Student: The target is an acyl carrier protein from Flavobacteriaceae, and the binder is a minibinder of 94 residues. I have both sequences here.
Target sequence: MDYIKKTIKDFFYEFIEDIELGDEEDYFESGIVNSLFAMQLVLFIEKTFKLQLTGEDLDIKKMNTINAVVELVNKKLEKVGQE
Starting binder: SRAEAAPFFNLRNMSLEDFEELLRITARILRAAKKRGGDGGEDILAILTAALASRSANRPEIAAYLAKIIEEADKTDDDEAIDEAISEIVSLLR

In silico complex, binder last:
Amino acid sequence: MDYIKKTIKDFFYEFIEDIELGDEEDYFESGIVNSLFAMQLVLFIEKTFKLQLTGEDLDIKKMNTINAVVELVNKKLEKVGQE
Amino acid sequence: SRAEAAPFFNLRNMSLEDFEELLRITARILRAAKKRGGDGGEDILAILTAALASRSANRPEIAAYLAKIIEEADKTDDDEAIDEAISEIVSLLR
Repeated sequence: MDYIKKTIKDFFYEFIEDIELGDEEDYFESGIVNSLFAMQLVLFIEKTFKLQLTGEDLDIKKMNTINAVVELVNKKLEKVGQE
Repeated sequence: SRAEAAPFFNLRNMSLEDFEELLRITARILRAAKKRGGDGGEDILAILTAALASRSANRPEIAAYLAKIIEEADKTDDDEAIDEAISEIVSLLR
């Protein structure tokens, strides 16, 4: 979804400034972000989209690209019936 | 495009309520990683300790409680000790 992806990319670029990050680029392996960022990303998602992420959702190794995060948010929002 | 955008992710300016939520999210992440046979605790401890130094530089008790959260998330499914450690950290930051 364009809105969800834009929202998530805007969050990323507030932290990483001026570094271009591909949508399928693993941002942990590149060293661009760390685990503190991942914890803050979860908080951002829960507050922004009014979601609660559960144990299966909290595999931060699988939340390693922009597209993976977008997929997770879309999946959770479809369960609520809205975006 | 500002560091102070809607998410309060600068730890220096994060409210205690949001920081408490961040700690609870951390515990959930650690527990989920343990269930998958992973280990994520030492990286998280070092990162949180360094980040909190800018907010509360003279609080070695906070580092001890962070280590306890990581240890307890690795050892048990019981949140009681984790909740107590989080509560102690929040109390020290008031």
What does the binding site look like?

Tutor: It is a largely greasy surface with charges around it. The target's helices supply Phe15, Leu36, Phe37, Met39, Val42 and Leu43, and its loops add Leu58 and others. Among these sit acidic Glu46 and Asp59 and basic Lys47. The binder's helix 2 lies across the middle: its Leu22, Ile25 and Ile29 cover target residues from Met39 to Ile60, its Arg28 pairs with Glu46, and its Arg36 pairs with Asp59. Binder helix 1 reaches Phe15 and Leu36, and helix 3 lies near Ser35 and Leu36. Bear in mind that both the structures and the outcomes come from computation, so each effect on binding is a forecast, not a measurement. We call the best design so far the template, and each mutant is compared with it.

Student: Start with a mutant that carries R2N, near the start of helix 1, and L22V, in helix 2. How does it fare?

Tutor: It is predicted to diminish binding severely, so the template stays as it is. In the template, Leu22 rests on the target's Met39 and Gln40, while Arg2 has no lasting contact. The mutant's model gives no reliable placement, so the new contacts can't be read. Val is smaller than Leu and may cover Met39 less well, but the two replacements are not separated.

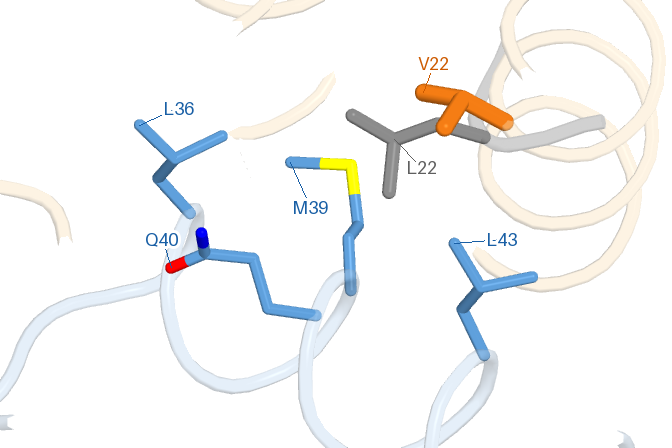
L22V, with the old side chain in gray, the new one in orange and target residues Leu36, Met39, Gln40 and Leu43 in blue. In every panel, a dashed line is a polar contact in that particular model; the text goes by what most predictions agree on, which may be fewer bonds.

Student: What about F9H in helix 1 together with E21R in helix 2?

Tutor: This pair is predicted to boost binding, and both replacements join the template. Phe9 packs against the target's Phe15, and His9 hardly reaches it. Glu21 forms a salt bridge with the target's Lys47, whereas Arg21 lies against Leu43 and Lys47. Binder Arg36 also gains a hydrogen bond to the backbone of Leu58. The contacts don't really explain the gain, since an attraction to Lys47 is given up.

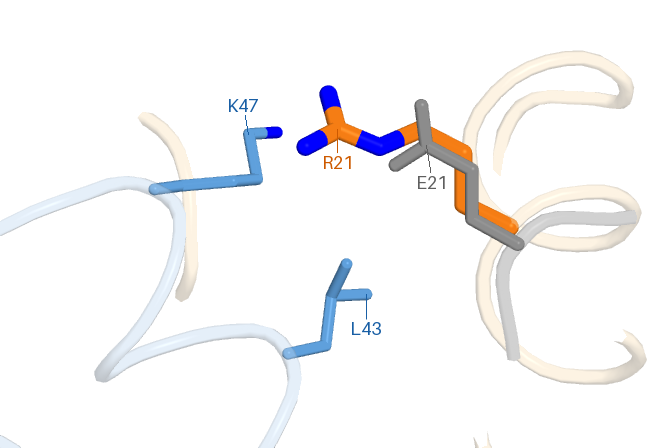
E21R beside target residues Leu43 and Lys47.

Student: Next come P7G in helix 1 and I25M in helix 2.

Tutor: Binding is predicted to diminish drastically, and neither replacement is kept. Pro7 touches the target's Phe15, and Ile25 sits on Val42 and Leu43. With both changed, the model loses any dependable arrangement. Gly has no side chain to offer Phe15, which may contribute, but Met25 could be just as responsible.

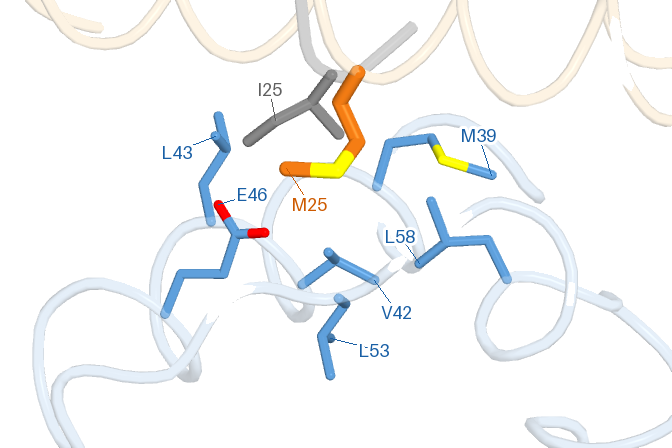
I25M near target residues Met39, Val42, Leu43, Glu46, Leu53 and Leu58.

Student: Now T26V and R36P, both in helix 2.

Tutor: The mutant is predicted to destabilize the complex, so the template is unchanged. Val26 still packs on the target's Met39, as Thr26 does. Arg36 has more to lose: it pairs with Asp59 and hydrogen-bonds to the backbone of Leu58, and Pro36 has no steady contact at all. The whole pose shifts too. A likely reason is that uncharged Pro cannot answer the charge of Asp59.

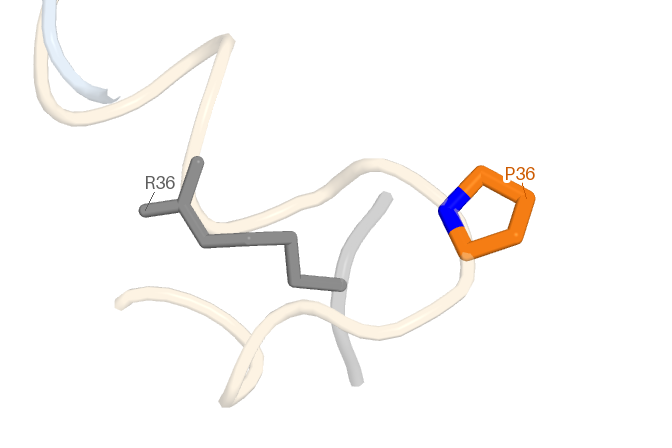
R36P, with the old binder laid onto the new pose; no target residue is close enough to be drawn.

Student: Suppose three replacements come together: R2W in helix 1, with L22Y and I25M in helix 2.

Tutor: The predicted loss of binding is again very large, and the template stands. Leu22 covers the target's Met39, Gln40 and Leu43, and Ile25 covers Val42 and Leu43; Arg2 has no steady partner. The model can't settle on where the mutant sits. Tyr is bulkier and more polar than Leu, so it may suit that greasy patch poorly, though any of the three could be to blame.

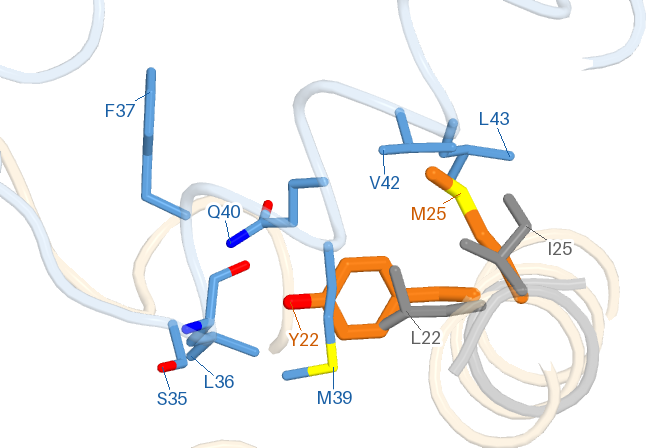
I25M and L22Y laid onto the earlier design's pose, with target residues Ser35, Leu36, Phe37, Met39, Gln40, Val42 and Leu43.

Student: Then P7L in helix 1 with I47N in helix 3?

Tutor: Together they are predicted to stabilize the complex, and both carry forward. Pro7 touches only Phe15 on the target, while Leu7 packs on Phe15, Leu36 and Phe37, and its backbone hydrogen-bonds to Gln40. Asn47 stays against Leu36, as Ile47 does, and adds a hydrogen bond to Ser35. Nearby, binder Ala6 now meets Phe15, and Asn10 bonds to Gln40. Leu's greasy side chain probably suits this pocket, but the pair shares the credit.

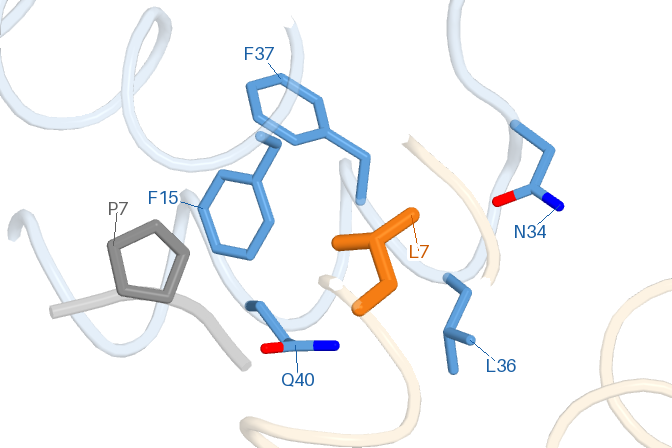
P7L, with the old binder laid onto the new pose, near target residues Phe15, Asn34, Leu36, Phe37 and Gln40.

Student: What do two histidines do, R2H in helix 1 and I25H in helix 2?

Tutor: They are predicted to diminish binding by a wide margin, so they are dropped. In this template Arg2 pairs with the target's Asp18, and His2 only grazes Glu17. Ile25 packs on Val42, Leu43 and Glu46; His25 keeps Val42 and Glu46, bonds to Glu46 and reaches Leu58, but leaves Leu43. Binder Arg28 also loses its salt bridge with Glu46. A polar ring is probably a poor substitute for Ile on this greasy surface.

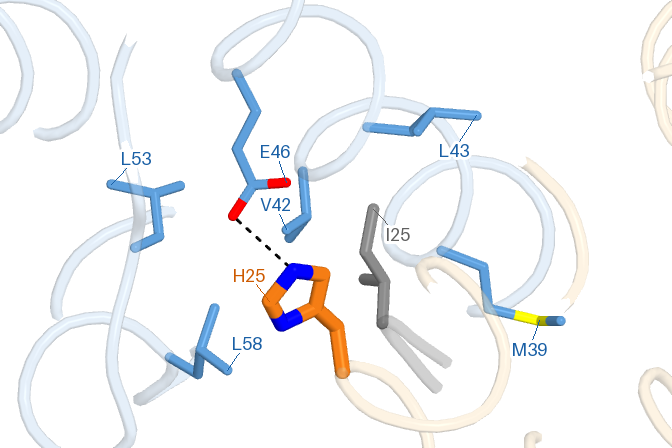
I25H near target residues Met39, Val42, Leu43, Glu46, Leu53 and Leu58.

Student: And L7S in helix 1 with I44L in helix 3?

Tutor: Predicted binding hardly changes, and the template is kept. Ser7 gives up Phe15 and Phe37 on the target but still touches Leu36 and hydrogen-bonds to Gln40. Leu44 packs on Met39, which Ile44 scarcely meets, and binder Ala3 gains contact with Phe15. Perhaps these gains offset what the smaller, polar Ser gives up.

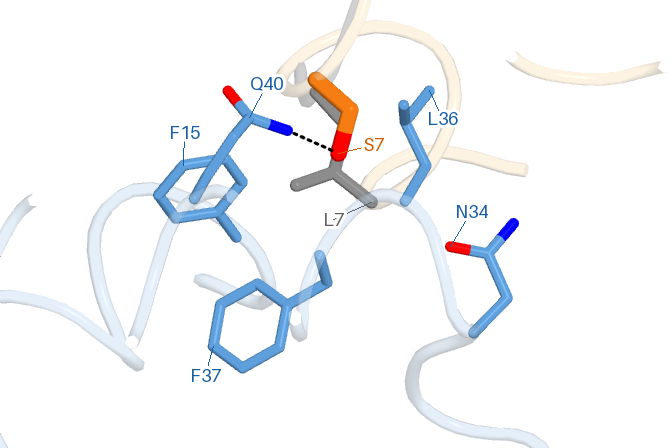
L7S near target residues Phe15, Asn34, Leu36, Phe37 and Gln40.

Student: Back to helix 2, with L22A and R28P.

Tutor: This mutant is predicted to diminish binding, and the template remains. Ala22 keeps Met39 but loses Gln40 and Leu43 on the target. Arg28 holds Glu46 in a salt bridge and hydrogen-bonds to the backbone of Leu53; Pro28 touches Gly55 and Leu58 instead. The pose shifts, and binder Leu11 lets go of Leu36 and Gln40. Losing a positive charge opposite Glu46 probably hurts, as may the smaller side chain at 22.

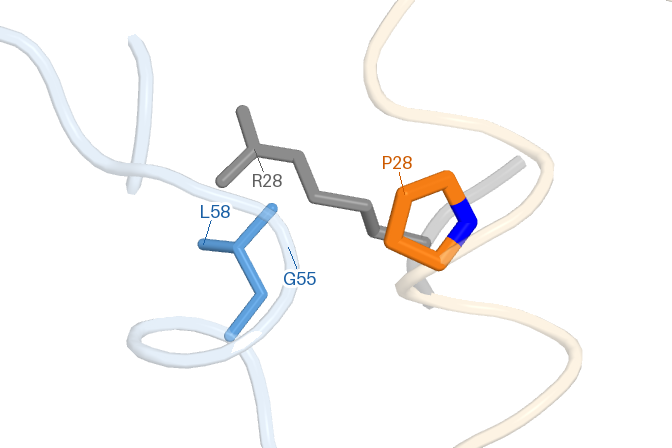
R28P, with the old binder laid onto the new pose, near target residues Gly55 and Leu58.

Student: Consider F8H in helix 1, M14I in the loop after it and R36N in helix 2.

Tutor: The trio is predicted to destabilize the complex, so none of it is adopted. His8 still packs on the target's Leu36, as Phe8 does. Met14 packs on Leu43, which Ile14 only brushes. Arg36 loses both its salt bridge with Asp59 and its bond to the backbone of Leu58, and Asn36 finds no lasting contact. Asn is neutral, so the lost attraction to Asp59 is a plausible cause, though not an isolated one.

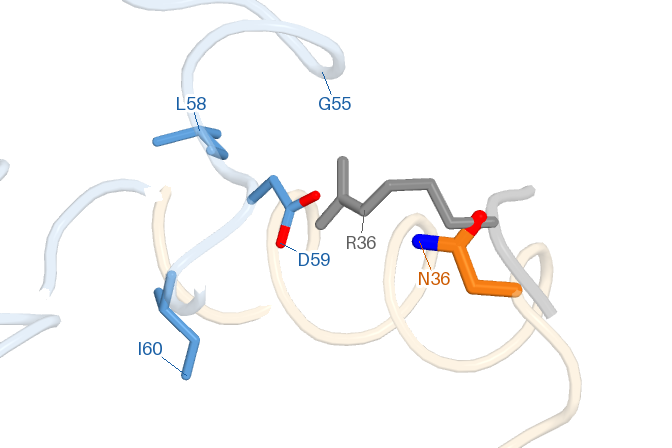
R36N near target residues Gly55, Leu58, Asp59 and Ile60.

Student: What if helix 1 takes L7K and L11F?

Tutor: Binding is predicted to diminish, and the template holds. Phe11 packs on the target's Leu36 and Gln40 just as Leu11 does. Leu7, by contrast, gives up Phe15, Leu36, Phe37 and its backbone bond to Gln40, and Lys7 gains no steady contact in return. A charged side chain probably fits badly among those greasy residues.

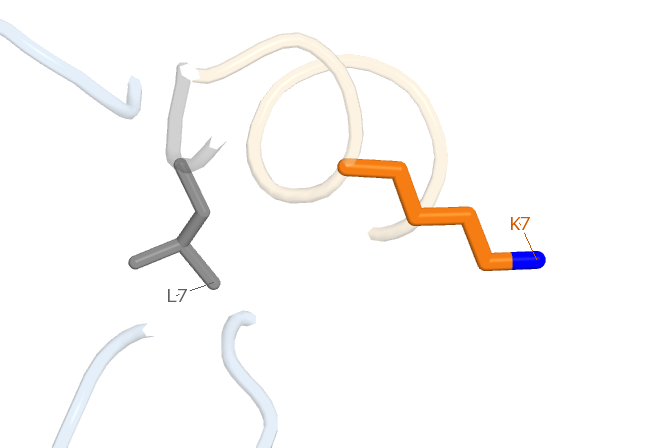
L7K, with the old binder laid onto the new pose; no target residue is close enough to be drawn.

Student: Try R2Q with L7Y, again in helix 1.

Tutor: The prediction is close to neutral, so the template does not change. Gln2 drops the salt bridge that Arg2 makes with the target's Asp18. Tyr7 stays on Phe15, Leu36 and Phe37, adds Asn34, and hydrogen-bonds to the backbone of Ile32, while the backbone bond to Gln40 goes. Tyr's aromatic ring can probably still cover the greasy residues that Leu7 covers.

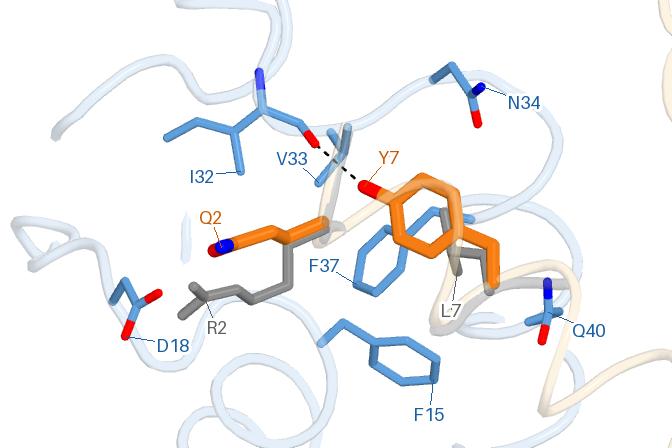
L7Y and R2Q near target residues Phe15, Asp18, Ile32, Val33, Asn34, Phe37 and Gln40.

Student: The next mutant has A3L in helix 1, I29F in helix 2 and A50V in helix 3.

Tutor: It is predicted to boost binding, and all three replacements enter the template. Ala3 only skims the target, whereas Leu3 packs on Phe15 and Val33. Ile29 covers Met39, Leu58 and Ile60; Phe29 keeps these and adds Val42, Asp59 and Met63. Val50 comes just within reach of Leu36. Binder Arg21 also gains a hydrogen bond to the backbone of Leu51, although Arg36 loses its salt bridge with Asp59. Larger greasy side chains probably cover more of the surface, but the three can't be ranked.

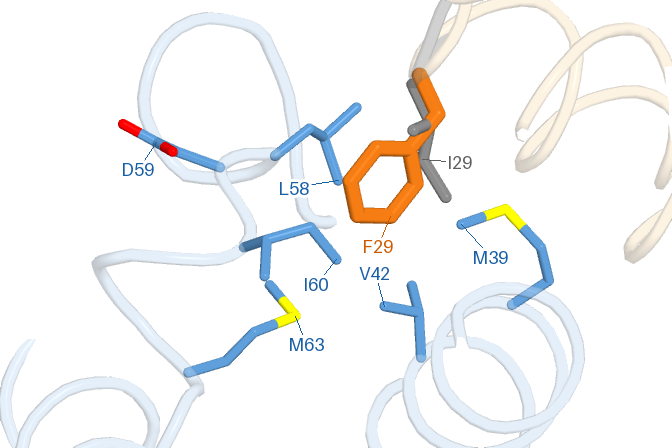
I29F near target residues Met39, Val42, Leu58, Asp59, Ile60 and Met63.

Student: How about R28L in helix 2 with G40I in a loop?

Tutor: The pair is predicted to destabilize the complex, and the template stays. Arg28 loses its salt bridge with the target's Glu46 and its bond to the backbone of Leu53, and Leu28 packs on Leu58 instead. Ile40 gains contact with Ile60, where Gly40 has none. Binder Arg21 also loses its bond to the backbone of Leu51. Greasy Leu cannot pair with Glu46, which probably outweighs the new packing.

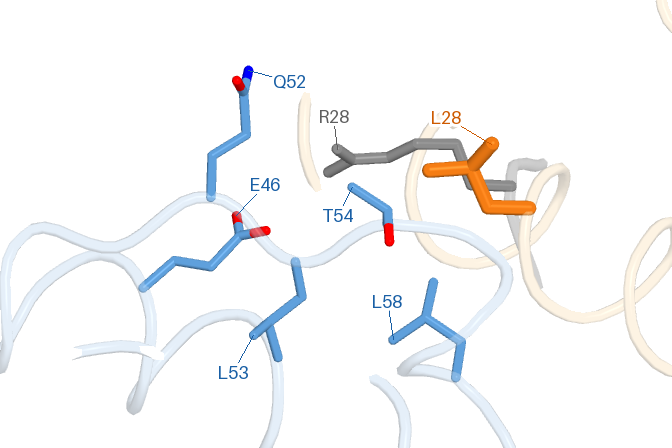
R28L near target residues Glu46, Gln52, Leu53, Thr54 and Leu58.

Student: And D18N with R36K, both in helix 2?

Tutor: Binding is predicted to diminish, so neither is kept. Binder Asp18 forms a salt bridge with the target's Lys47, and Asn18 barely meets it. Lys36 pairs with Asp59 but loses the hydrogen bond that Arg36 makes to the backbone of Leu58. Neutral Asn cannot form a salt bridge, which may explain part of the loss; the share due to Lys36 is unclear.

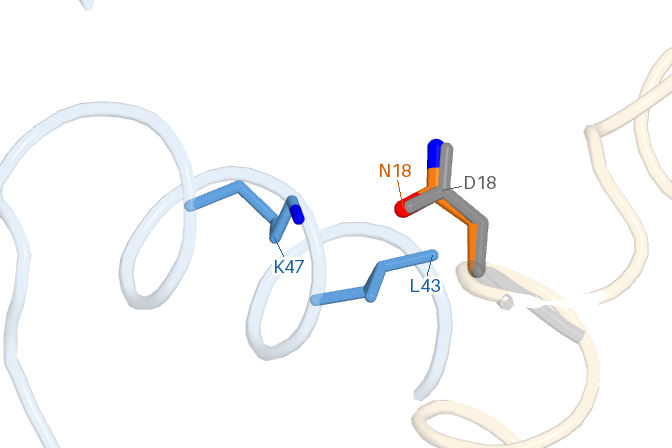
D18N near target residues Leu43 and Lys47.

Student: What happens when both arginines in helix 2 become leucine, R28L and R36L?

Tutor: The mutant is predicted to diminish binding, and the template is retained. Leu28 again swaps Glu46 and the backbone of Leu53 for packing on the target's Leu58. Leu36 finds no steady contact, where Arg36 touches Asp59 and bonds to the backbone of Leu58. Removing two positive charges beside an acidic stretch is the likely problem, though the pair doesn't show which loss matters more.

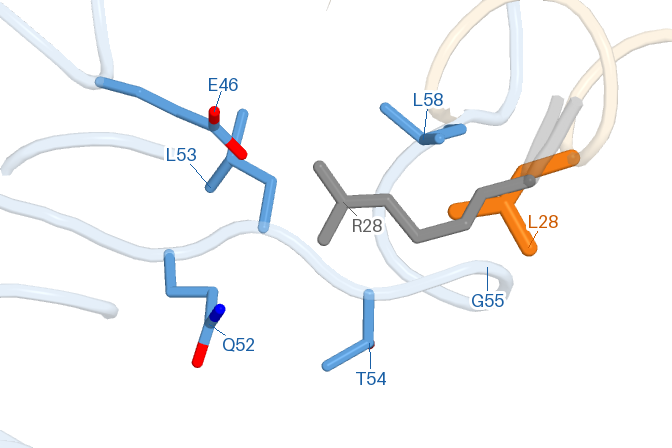
R28L near target residues Glu46, Gln52, Leu53, Thr54, Gly55 and Leu58.

Student: Now M14Q in the loop and R21K in helix 2.

Tutor: This one is predicted to destabilize the complex, and the template stands. Gln14 trades packing on the target's Leu43 for a hydrogen bond to Gln40. Arg21 packs on Leu43, pairs with Glu46 and bonds to the backbone of Leu51; Lys21 keeps only Leu43. Both are positively charged, so charge alone doesn't account for this. Arg can form more hydrogen bonds than Lys, which may help it here.

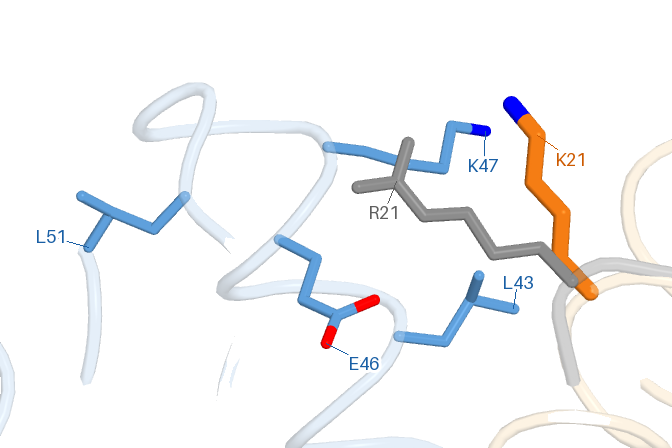
R21K near target residues Leu43, Glu46, Lys47 and Leu51.

Student: Last on my list are A6K in helix 1, R28I in helix 2 and E71Q in helix 4.

Tutor: Together they are predicted to diminish binding, so the template is unchanged. Lys6 stays on the target's Phe15 and adds contacts with Glu14, including a hydrogen bond to its backbone. Position 71 has no steady contact before or after. Ile28 packs on Leu58 but loses Glu46 and the backbone of Leu53. As a greasy residue it cannot pair with Glu46, a probable cause that this mutant doesn't isolate.

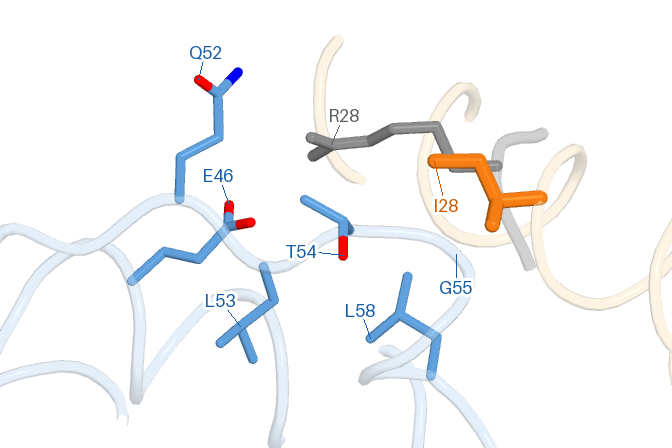
R28I near target residues Glu46, Gln52, Leu53, Thr54, Gly55 and Leu58.

Student: Which design comes out best overall?

Tutor: It is the template formed when A3L, I29F and A50V join F9H, E21R, P7L and I47N. It is predicted to bind far more strongly than the starting design, though whether it binds in reality is unknown.
Best design: SRLEAALFHNLRNMSLEDFERLLRITARFLRAAKKRGGDGGEDILANLTVALASRSANRPEIAAYLAKIIEEADKTDDDEAIDEAISEIVSLLR

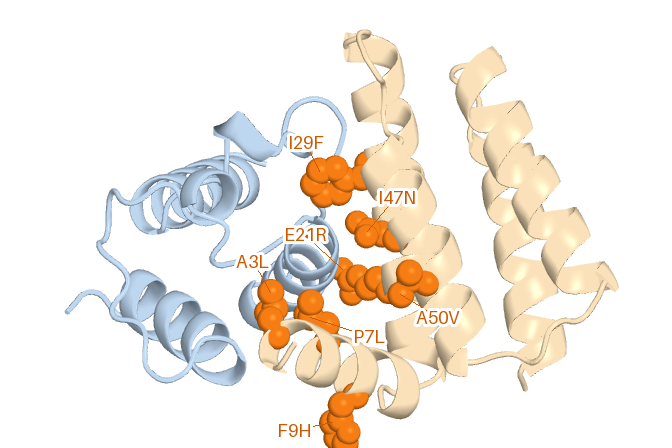
The whole complex, with the target in pale blue, the binder in pale orange and the side chains that differ from the start as orange spheres.

Student: What does this target want from a binder, then?

Tutor: The predictions favor a greasy core with well-placed charges around it. Every mutant combines replacements, so each lesson keeps some doubt. In helix 2, keep Leu22 and Ile25 over the target's Met39, Val42 and Leu43: Val, Tyr or Ala at 22, and Met or His at 25, appear only in mutants predicted to be weaker. Phe29 extends that cover toward Leu58 and Met63. In helix 1, Leu3 and Leu7 suit the patch around Phe15. Position 7 is fairly tolerant, since mutants with Ser or Tyr there come out about even, but Lys looks unwise.

For the charges, the predictions favor Arg28 facing Glu46; Pro, Leu and Ile there all accompany losses. Arg36 suits Asp59 and the backbone of Leu58, and no mutant that replaces it does better, even with Lys. Arg21 looks preferable to Lys for holding Glu46, and Asp18 answers Lys47. In helix 3, Asn47 can bond to Ser35 while still touching Leu36. What to avoid, then, is trimming or adding polarity at the greasy center, and swapping the arginines that face acidic residues for neutral side chains.